The target is a VRR-NUC domain-containing protein.

Target sequence: MREAVVENKLRNATKQRGGIALKFTSPGLAGVPDRLIILPGEKYAFVEVKRPGGKTRPIQKIRHQQLRNLGCKVYILDHPDNITDILNEIQAV

Starting antibody Fv, numbered sequentially along each chain: VH: QVQLVQSGAEVKKPGASVKVSCKASGDTSTKFYFHWVRQAPGQGLEWMGYIDWEDGETKYHQNFKDRVTMTRDTSISTAYMELSRLRSDDTAVYYCARTYQSLYLRRLMDYWGQGTTVTVSS VL: DIVMSQSPSSLSASVGDRVTITCKSSQSLYDINNKINYLAWYQQKPGKSPKLLIYWASRLYSGVPDRFSGSGSGTDFTLTISSLQPEDFATYYCQQSYNGWTFGQGTKLEIK

In silico complex, binder last:
Amino acid sequence: MREAVVENKLRNATKQRGGIALKFTSPGLAGVPDRLIILPGEKYAFVEVKRPGGKTRPIQKIRHQQLRNLGCKVYILDHPDNITDILNEIQAV
Amino acid sequence: QVQLVQSGAEVKKPGASVKVSCKASGDTSTKFYFHWVRQAPGQGLEWMGYIDWEDGETKYHQNFKDRVTMTRDTSISTAYMELSRLRSDDTAVYYCARTYQSLYLRRLMDYWGQGTTVTVSS
Amino acid sequence: DIVMSQSPSSLSASVGDRVTITCKSSQSLYDINNKINYLAWYQQKPGKSPKLLIYWASRLYSGVPDRFSGSGSGTDFTLTISSLQPEDFATYYCQQSYNGWTFGQGTKLEIK
């Protein structure tokens, strides 16, 4: 399964909850997560999308920890079966 | 369905080492911590450490760090825990359990192996 | 390590009783940024591996009967069984995952 299939499923599931899955980039700063998920009620998180079995690169691990240290949620989505659980967690907290 | 199947019971003498295996099946994700938790007869649960399935990094409880080695072989979906310089008080049931990293805020052990009894006697 | 203390160490109760088990931690388990208490409850029957019941102090794990509930925040936590069933004979463990991984010493529940 390609990463783009996982991304499309995430975007559609986010939209079904009244949210948006923004593409997130930071020119000049490597390793930022692929997506910023925003759900109703100011509920948000960063999501790194991977194809099944895709590895988190070392620079990504560093960047994810920086964001988590700032209080942001950063999830790794490597299988579409986990989309519902991730979105539920974003909404619940 | 996710299943964790551990190797069989072991009997060892003091001073020996034991290596317990935990084979995972039924899941295609690689985003797990594999924990090892032991339970001496009539006692509670004692966390020993974990291995990050993806990159092989480990974290050991202070009480075990000088005697325990946790490894994994991704080609056969198997995690290992080796405890060296065994003592009689290492007699316990040793469990593997997993935590799903993709839901890292849950920090829970939702699947457990059946346990491996290790007996250390002279 | 964060020390986890359970009370009582054991108890006997009858089918249909409401049972409460407490768990105290030596440090707060509350993550103010995520508004989560990193406290879980497990059930262990004799000769079996532990089974997850509750996470985040109060969230019921999938497939767990709704007679189980969890409450508390910070350092003080409670597991409640609202109407005890014969299959609830077991030992119950709380577990912190705020910093490291530590289990309470367990509470053995015996059914009269």

All structures and binding effects here come from computation rather than measurement.

The first mutant is H:D52->W, in CDR-H2 (H: and L: mark the binder's heavy and light chains; target residues have no prefix). The aspartate only grazes K61. With tryptophan there, the binder is predicted to bind less avidly. The mutant cannot be placed reliably, so poor accommodation of the large ring is only a guess. The starting design remains the incumbent.

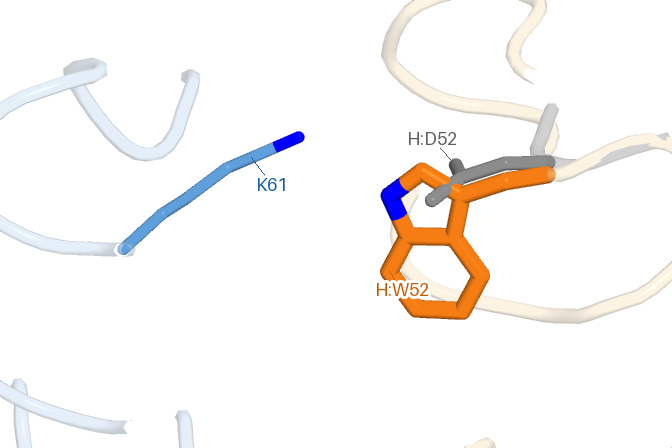
H:D52->W overlaid on the earlier pose near K61, with the old side chain gray, the new one orange and target residues blue. The close-ups each come from a single predicted structure, whose polar contacts are dashed; the text goes by what most predictions agree on, which may be fewer bonds.

L:N34->R replaces a CDR-L1 asparagine that hydrogen-bonds to K73. Carrying it, the binder is predicted to improve on the incumbent, and takes its place. The arginine hydrogen-bonds to the backbone of R68 and C72 and lies against G71 and V93. Its length probably brings it to carbonyls beyond the reach of asparagine.

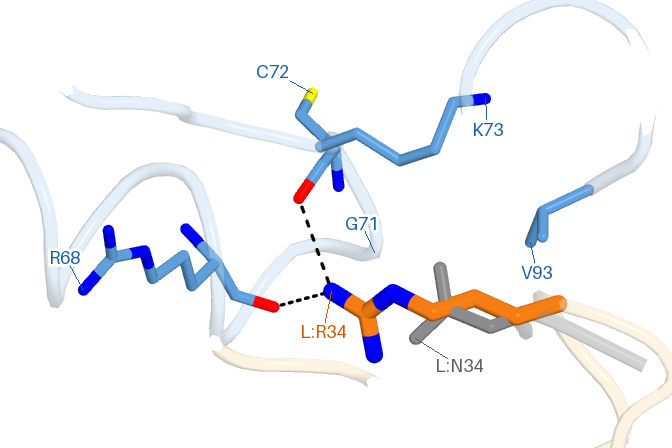
L:N34->R with target residues R68, G71, C72, K73 and V93.

H:Y104->F alters a CDR-H3 tyrosine that rests against R68, V74 and Y75 and hydrogen-bonds to the V74 backbone. The modelled complex seems far more loosely bound, and the tyrosine stays. No dependable pose emerges, but only the hydroxyl has been removed, which suggests that it helps anchor the ring.

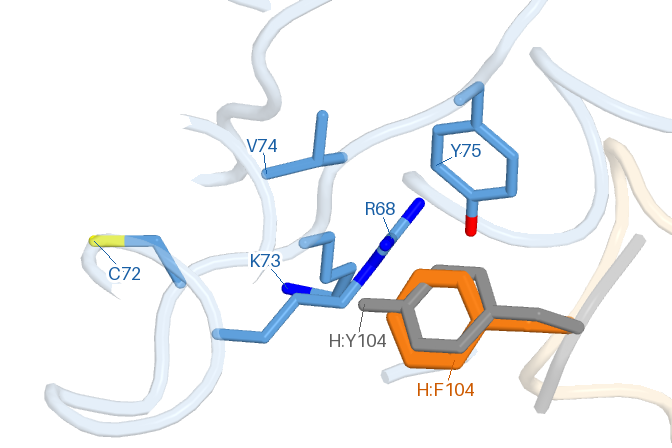
H:Y104->F beside R68 and the target stretch from C72 to Y75.

The next mutant pairs H:L103->A with L:R34->N. The CDR-H3 leucine leans on the helical residues D85 and I86, while the arginine holds the backbone of R68 and C72. Given these mutations, the binder is expected to bind much worse, and neither is kept. Its placement is uncertain. Giving up the arginine should cost something, and lost hydrophobic packing at H:103 plausibly adds to that, though the alanine is not tested alone.

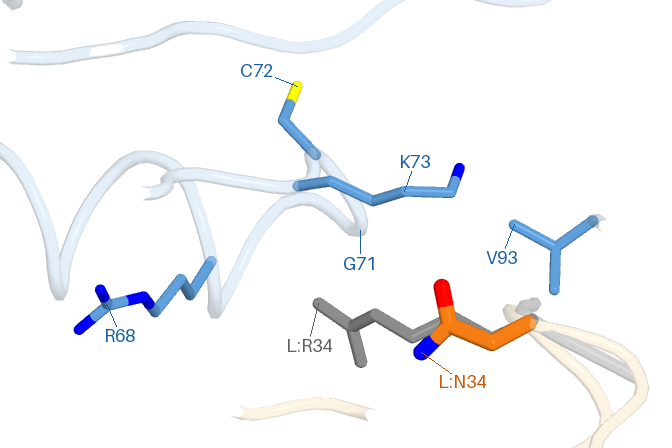
L:R34->N among R68, G71, C72, K73 and V93.

H:L105->K and H:R106->G come together in CDR-H3, where the leucine touches K73 and the arginine forms salt bridges with D85 and E89. Predicted binding weakens sharply, so the incumbent stands. Without a trustworthy structure, either mutation is a suspect: one puts positive charge near K73, and the other takes it away from an acidic helix.

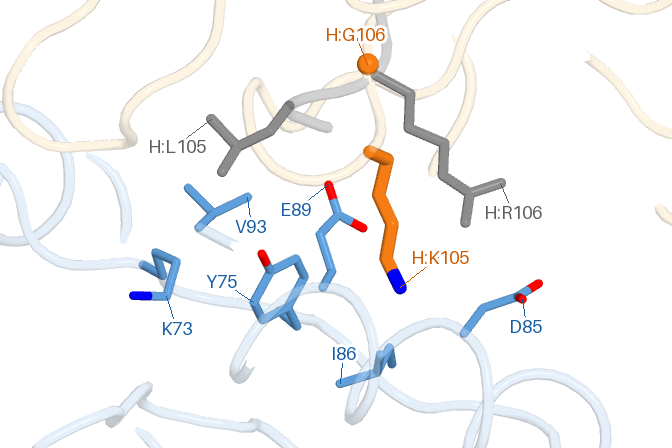
H:L105->K and H:R106->G overlaid on the earlier pose, near K73, Y75, D85 and E89.

H:Y100->N shortens a CDR-H3 residue that hydrogen-bonds to D78 and N82 and presses against the latter. This mutant is classed as affinity-enhancing in the prediction and becomes the incumbent. Asparagine keeps the bond to N82. In CDR-H1, H:T28 now bonds to H79, and H:T30 meets G53 and bonds through its backbone to D78, while in the light chain L:R34 leaves V93. The smaller side chain may let CDR-H1 settle closer.

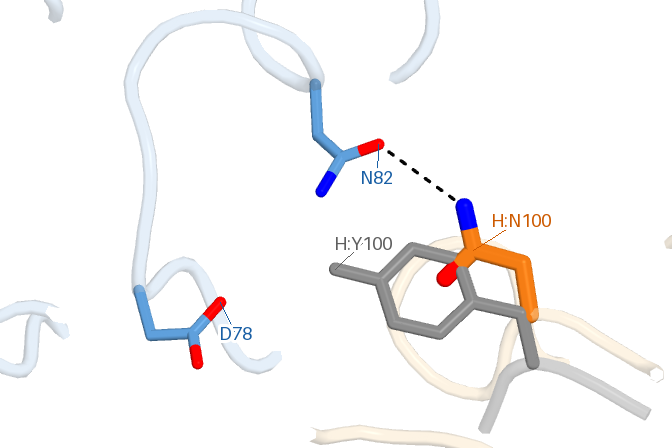
H:Y100->N with target residues D78 and N82.

H:Y104->R returns to the tyrosine lying across R68, V74 and Y75. With arginine there, the binder is predicted to bind far less avidly, and the mutation is dropped. The new contacts cannot be read with confidence, but a flexible cation seems a poor substitute for an aromatic ring so near R68 and K73.

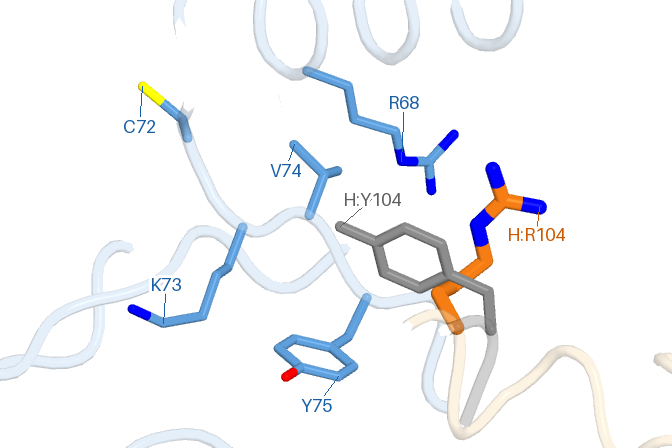
H:Y104->R with R68, C72, K73, V74 and Y75.

H:R106->G, now alone, removes the side chain that lies along D85 and E89 and pairs with their charges. The binder is predicted to be severely impaired relative to the incumbent, which keeps its arginine. Although no clear binding geometry results, this mutation is evidently damaging without H:L105->K. Lost charge pairing is the likely cause, and glycine may also slacken the loop.

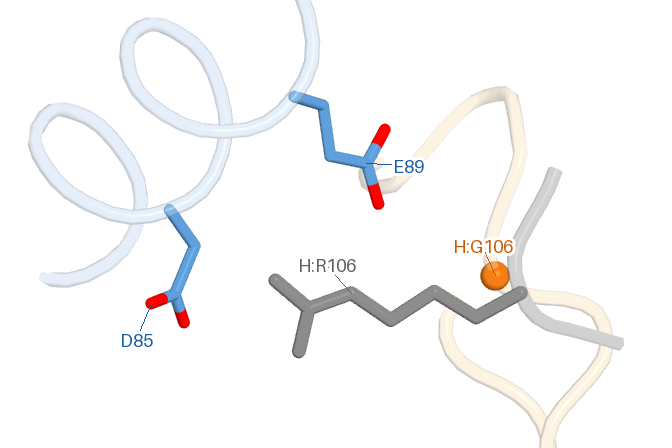
H:R106->G with target residues D85 and E89.

H:K31->Y is combined with L:R34->N. The CDR-H1 lysine forms a salt bridge with D78, contacts I76 and bonds to the G54 backbone; the arginine bonds to the backbone of R68 and C72. The modelled complex seems more tightly bound, and both mutations are carried forward.

The tyrosine covers G54, I76 and D78, hydrogen-bonding to the G54 backbone and to the backbone and side chain of T56. L:N34 regains K73, H:T30 bonds to the G54 backbone and H:E54 pairs with K61, while H:T28 loses H79 and L:W56 loses V93. Since asparagine earlier fared worse than arginine at L:34, the tyrosine's fit to this loop is a plausible explanation, but the two effects are not separated.

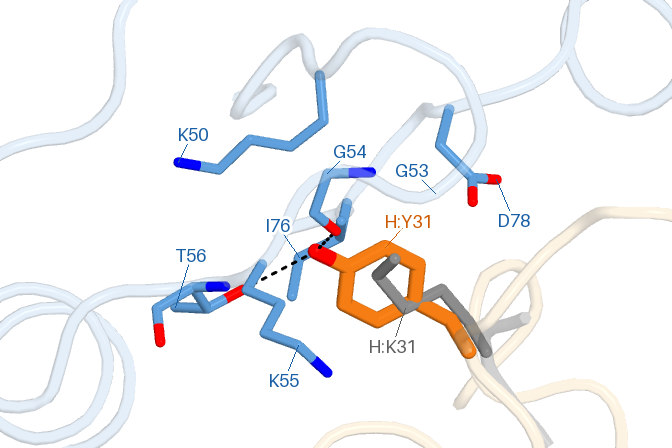
H:K31->Y with K50, the G53 to T56 loop, I76 and D78.

H:Y104->W enlarges the residue that contacts R68, V74 and Y75 and bonds to the V74 backbone. Given tryptophan, the binder is expected to bind much worse, so tyrosine is retained. Again the pose is unresolved. With phenylalanine and arginine also disfavored, the site appears to need both a ring of the original size and its hydroxyl.

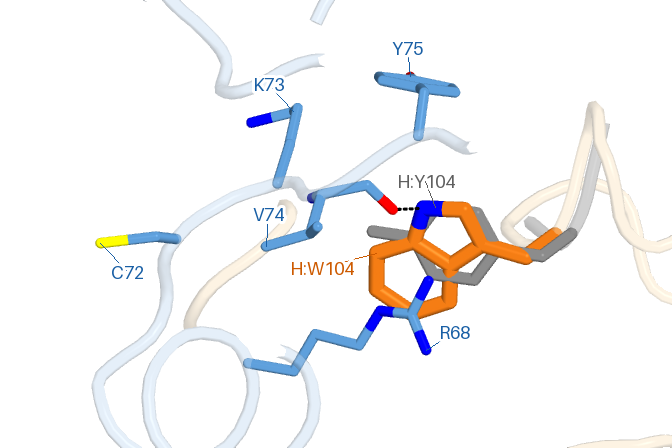
H:Y104->W beside R68 and target residues C72 to Y75.

H:T30->I changes a CDR-H1 threonine that touches G53, bonds to the G54 backbone and uses its own backbone to bond to D78. Computed binding improves, making this the incumbent. Isoleucine gives up those hydrogen bonds and nestles against G53 and K55. Nonpolar contact, perhaps with the lysine's aliphatic stem, may be worth more here than polar bonds for which water competes.

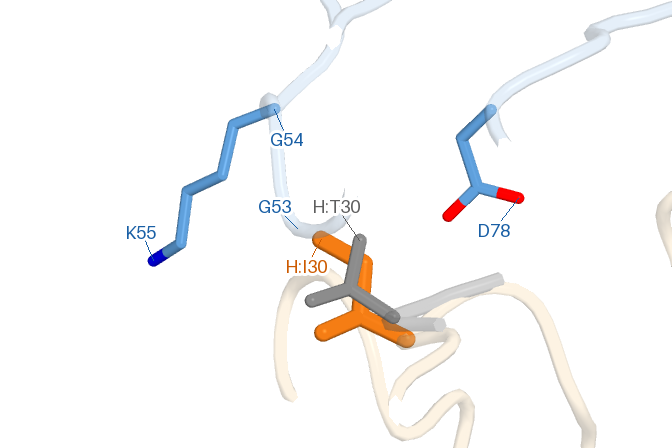
H:T30->I with G53, G54, K55 and D78.

H:F32->A trims a CDR-H1 phenylalanine that has no persistent contact with the target. The prediction classes it as strongly affinity-reducing, and it is discarded. Alanine makes no lasting contact either; L:N34 loses its bond to K73, and H:R106 gains packing against E89. These shifts hardly explain so large an effect. The ring may instead support the binding loops from within.

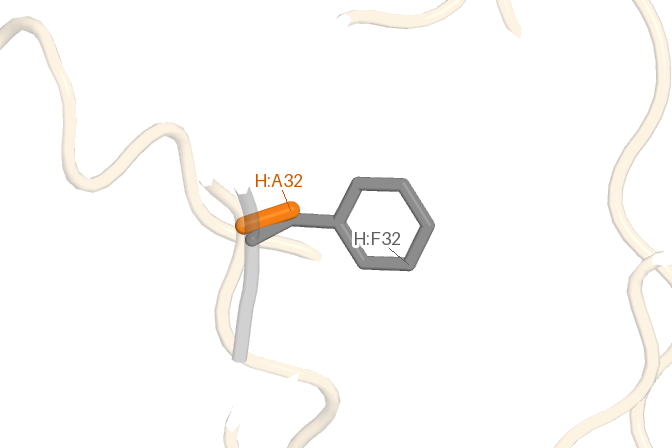
H:F32->A, with no target residue near enough to draw.

L:R59->V replaces a CDR-L2 arginine that just brushes A92. With valine, the binder is predicted to bind much as before, and the incumbent is unchanged. Valine has no stable contact with the target, so this peripheral position probably contributes little with either residue.

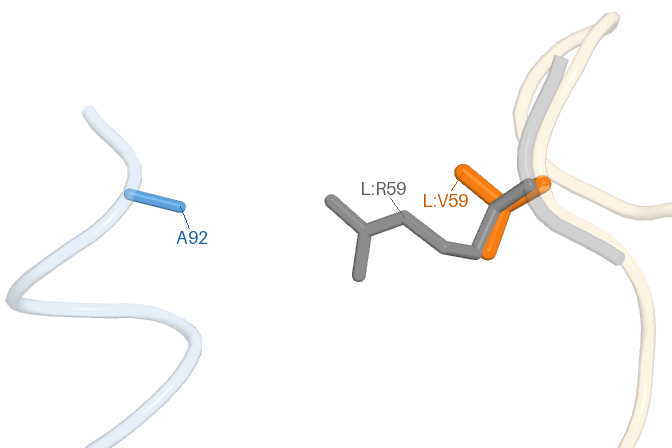
L:R59->V with target residue A92.

H:Y31->R comes with H:L105->F. The tyrosine bonds to G54 and T56 and lies over I76 and D78, while the leucine rests on K73. Carrying both, the binder is expected to be greatly impaired against the incumbent, and neither is adopted.

The arginine pairs with D78 and retains G54 and I76 but not T56; the phenylalanine reaches Y75 as well as K73. Elsewhere, H:E54 trades its K61 salt bridge for a bond to T56, H:L103 leaves I86, and H:Y104 loses its bond to the V74 backbone. Disturbance of these CDR-H3 contacts may outweigh the local gains, though neither mutation can be singled out.

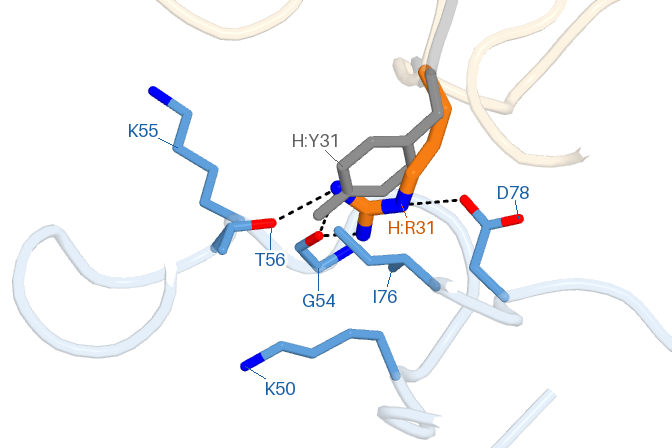
H:Y31->R with K50, G54, K55, T56, I76 and D78.

L:N34->Y and L:K35->G change neighbors in CDR-L1, where the asparagine bonds to K73 and the lysine only skims V93. The modelled complex seems about as tightly bound, so the incumbent stays. Tyrosine spreads over G71, C72, K73 and V93 and bonds to the C72 backbone, while glycine makes no lasting contact. The broader footprint may be offset by the lost K73 bond or a more flexible loop.

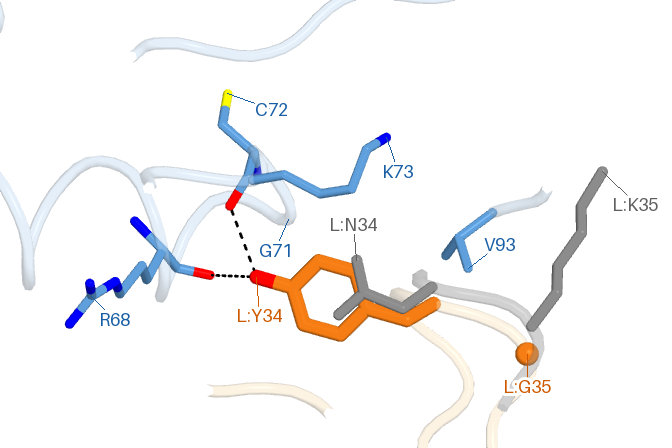
L:N34->Y and L:K35->G with R68, G71, C72, K73 and V93.

The best design overall carries H:T30->I, H:K31->Y and H:Y100->N, with L:34 back at its original asparagine. It is predicted to bind far better than the start, and its interface is modelled with confidence.

Final sequence: VH: QVQLVQSGAEVKKPGASVKVSCKASGDTSIYFYFHWVRQAPGQGLEWMGYIDWEDGETKYHQNFKDRVTMTRDTSISTAYMELSRLRSDDTAVYYCARTNQSLYLRRLMDYWGQGTTVTVSS VL: DIVMSQSPSSLSASVGDRVTITCKSSQSLYDINNKINYLAWYQQKPGKSPKLLIYWASRLYSGVPDRFSGSGSGTDFTLTISSLQPEDFATYYCQQSYNGWTFGQGTKLEIK

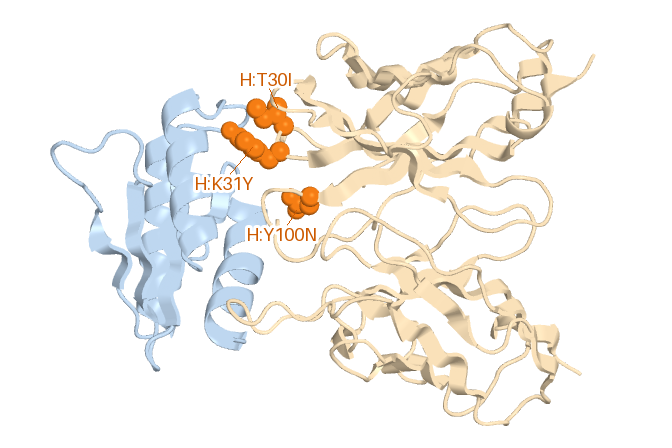
The whole final complex, with the target pale blue, the binder pale orange and side chains that differ from the start as orange spheres.

The predictions favor a binder that holds the target's V74 to I76 strand and the nearby acidic helix through CDR-H3. The clearest preferences are tyrosine at H:104, for packing and a hydrogen bond to the V74 backbone, and arginine at H:106, facing D85 and E89. Leucines at H:103 and H:105 supply nonpolar contact, though each is varied only alongside another mutation. At H:100, a compact asparagine bonding to N82 is preferred to tyrosine.

Against the G53 to T56 loop, the favored design places hydrophobic isoleucine at H:30 and hydrogen-bonding tyrosine at H:31, with acidic H:E54 and H:D55 meeting K61 nearby. The light-chain edge looks more tolerant: arginine helps at L:34 when tried alone, but the best design does without it, and L:59 accepts valine. The changes to avoid are substituting H:Y104, even with another aromatic, stripping away H:R106, putting a bulky ring at H:52, and truncating H:F32, which appears to matter without holding the target itself.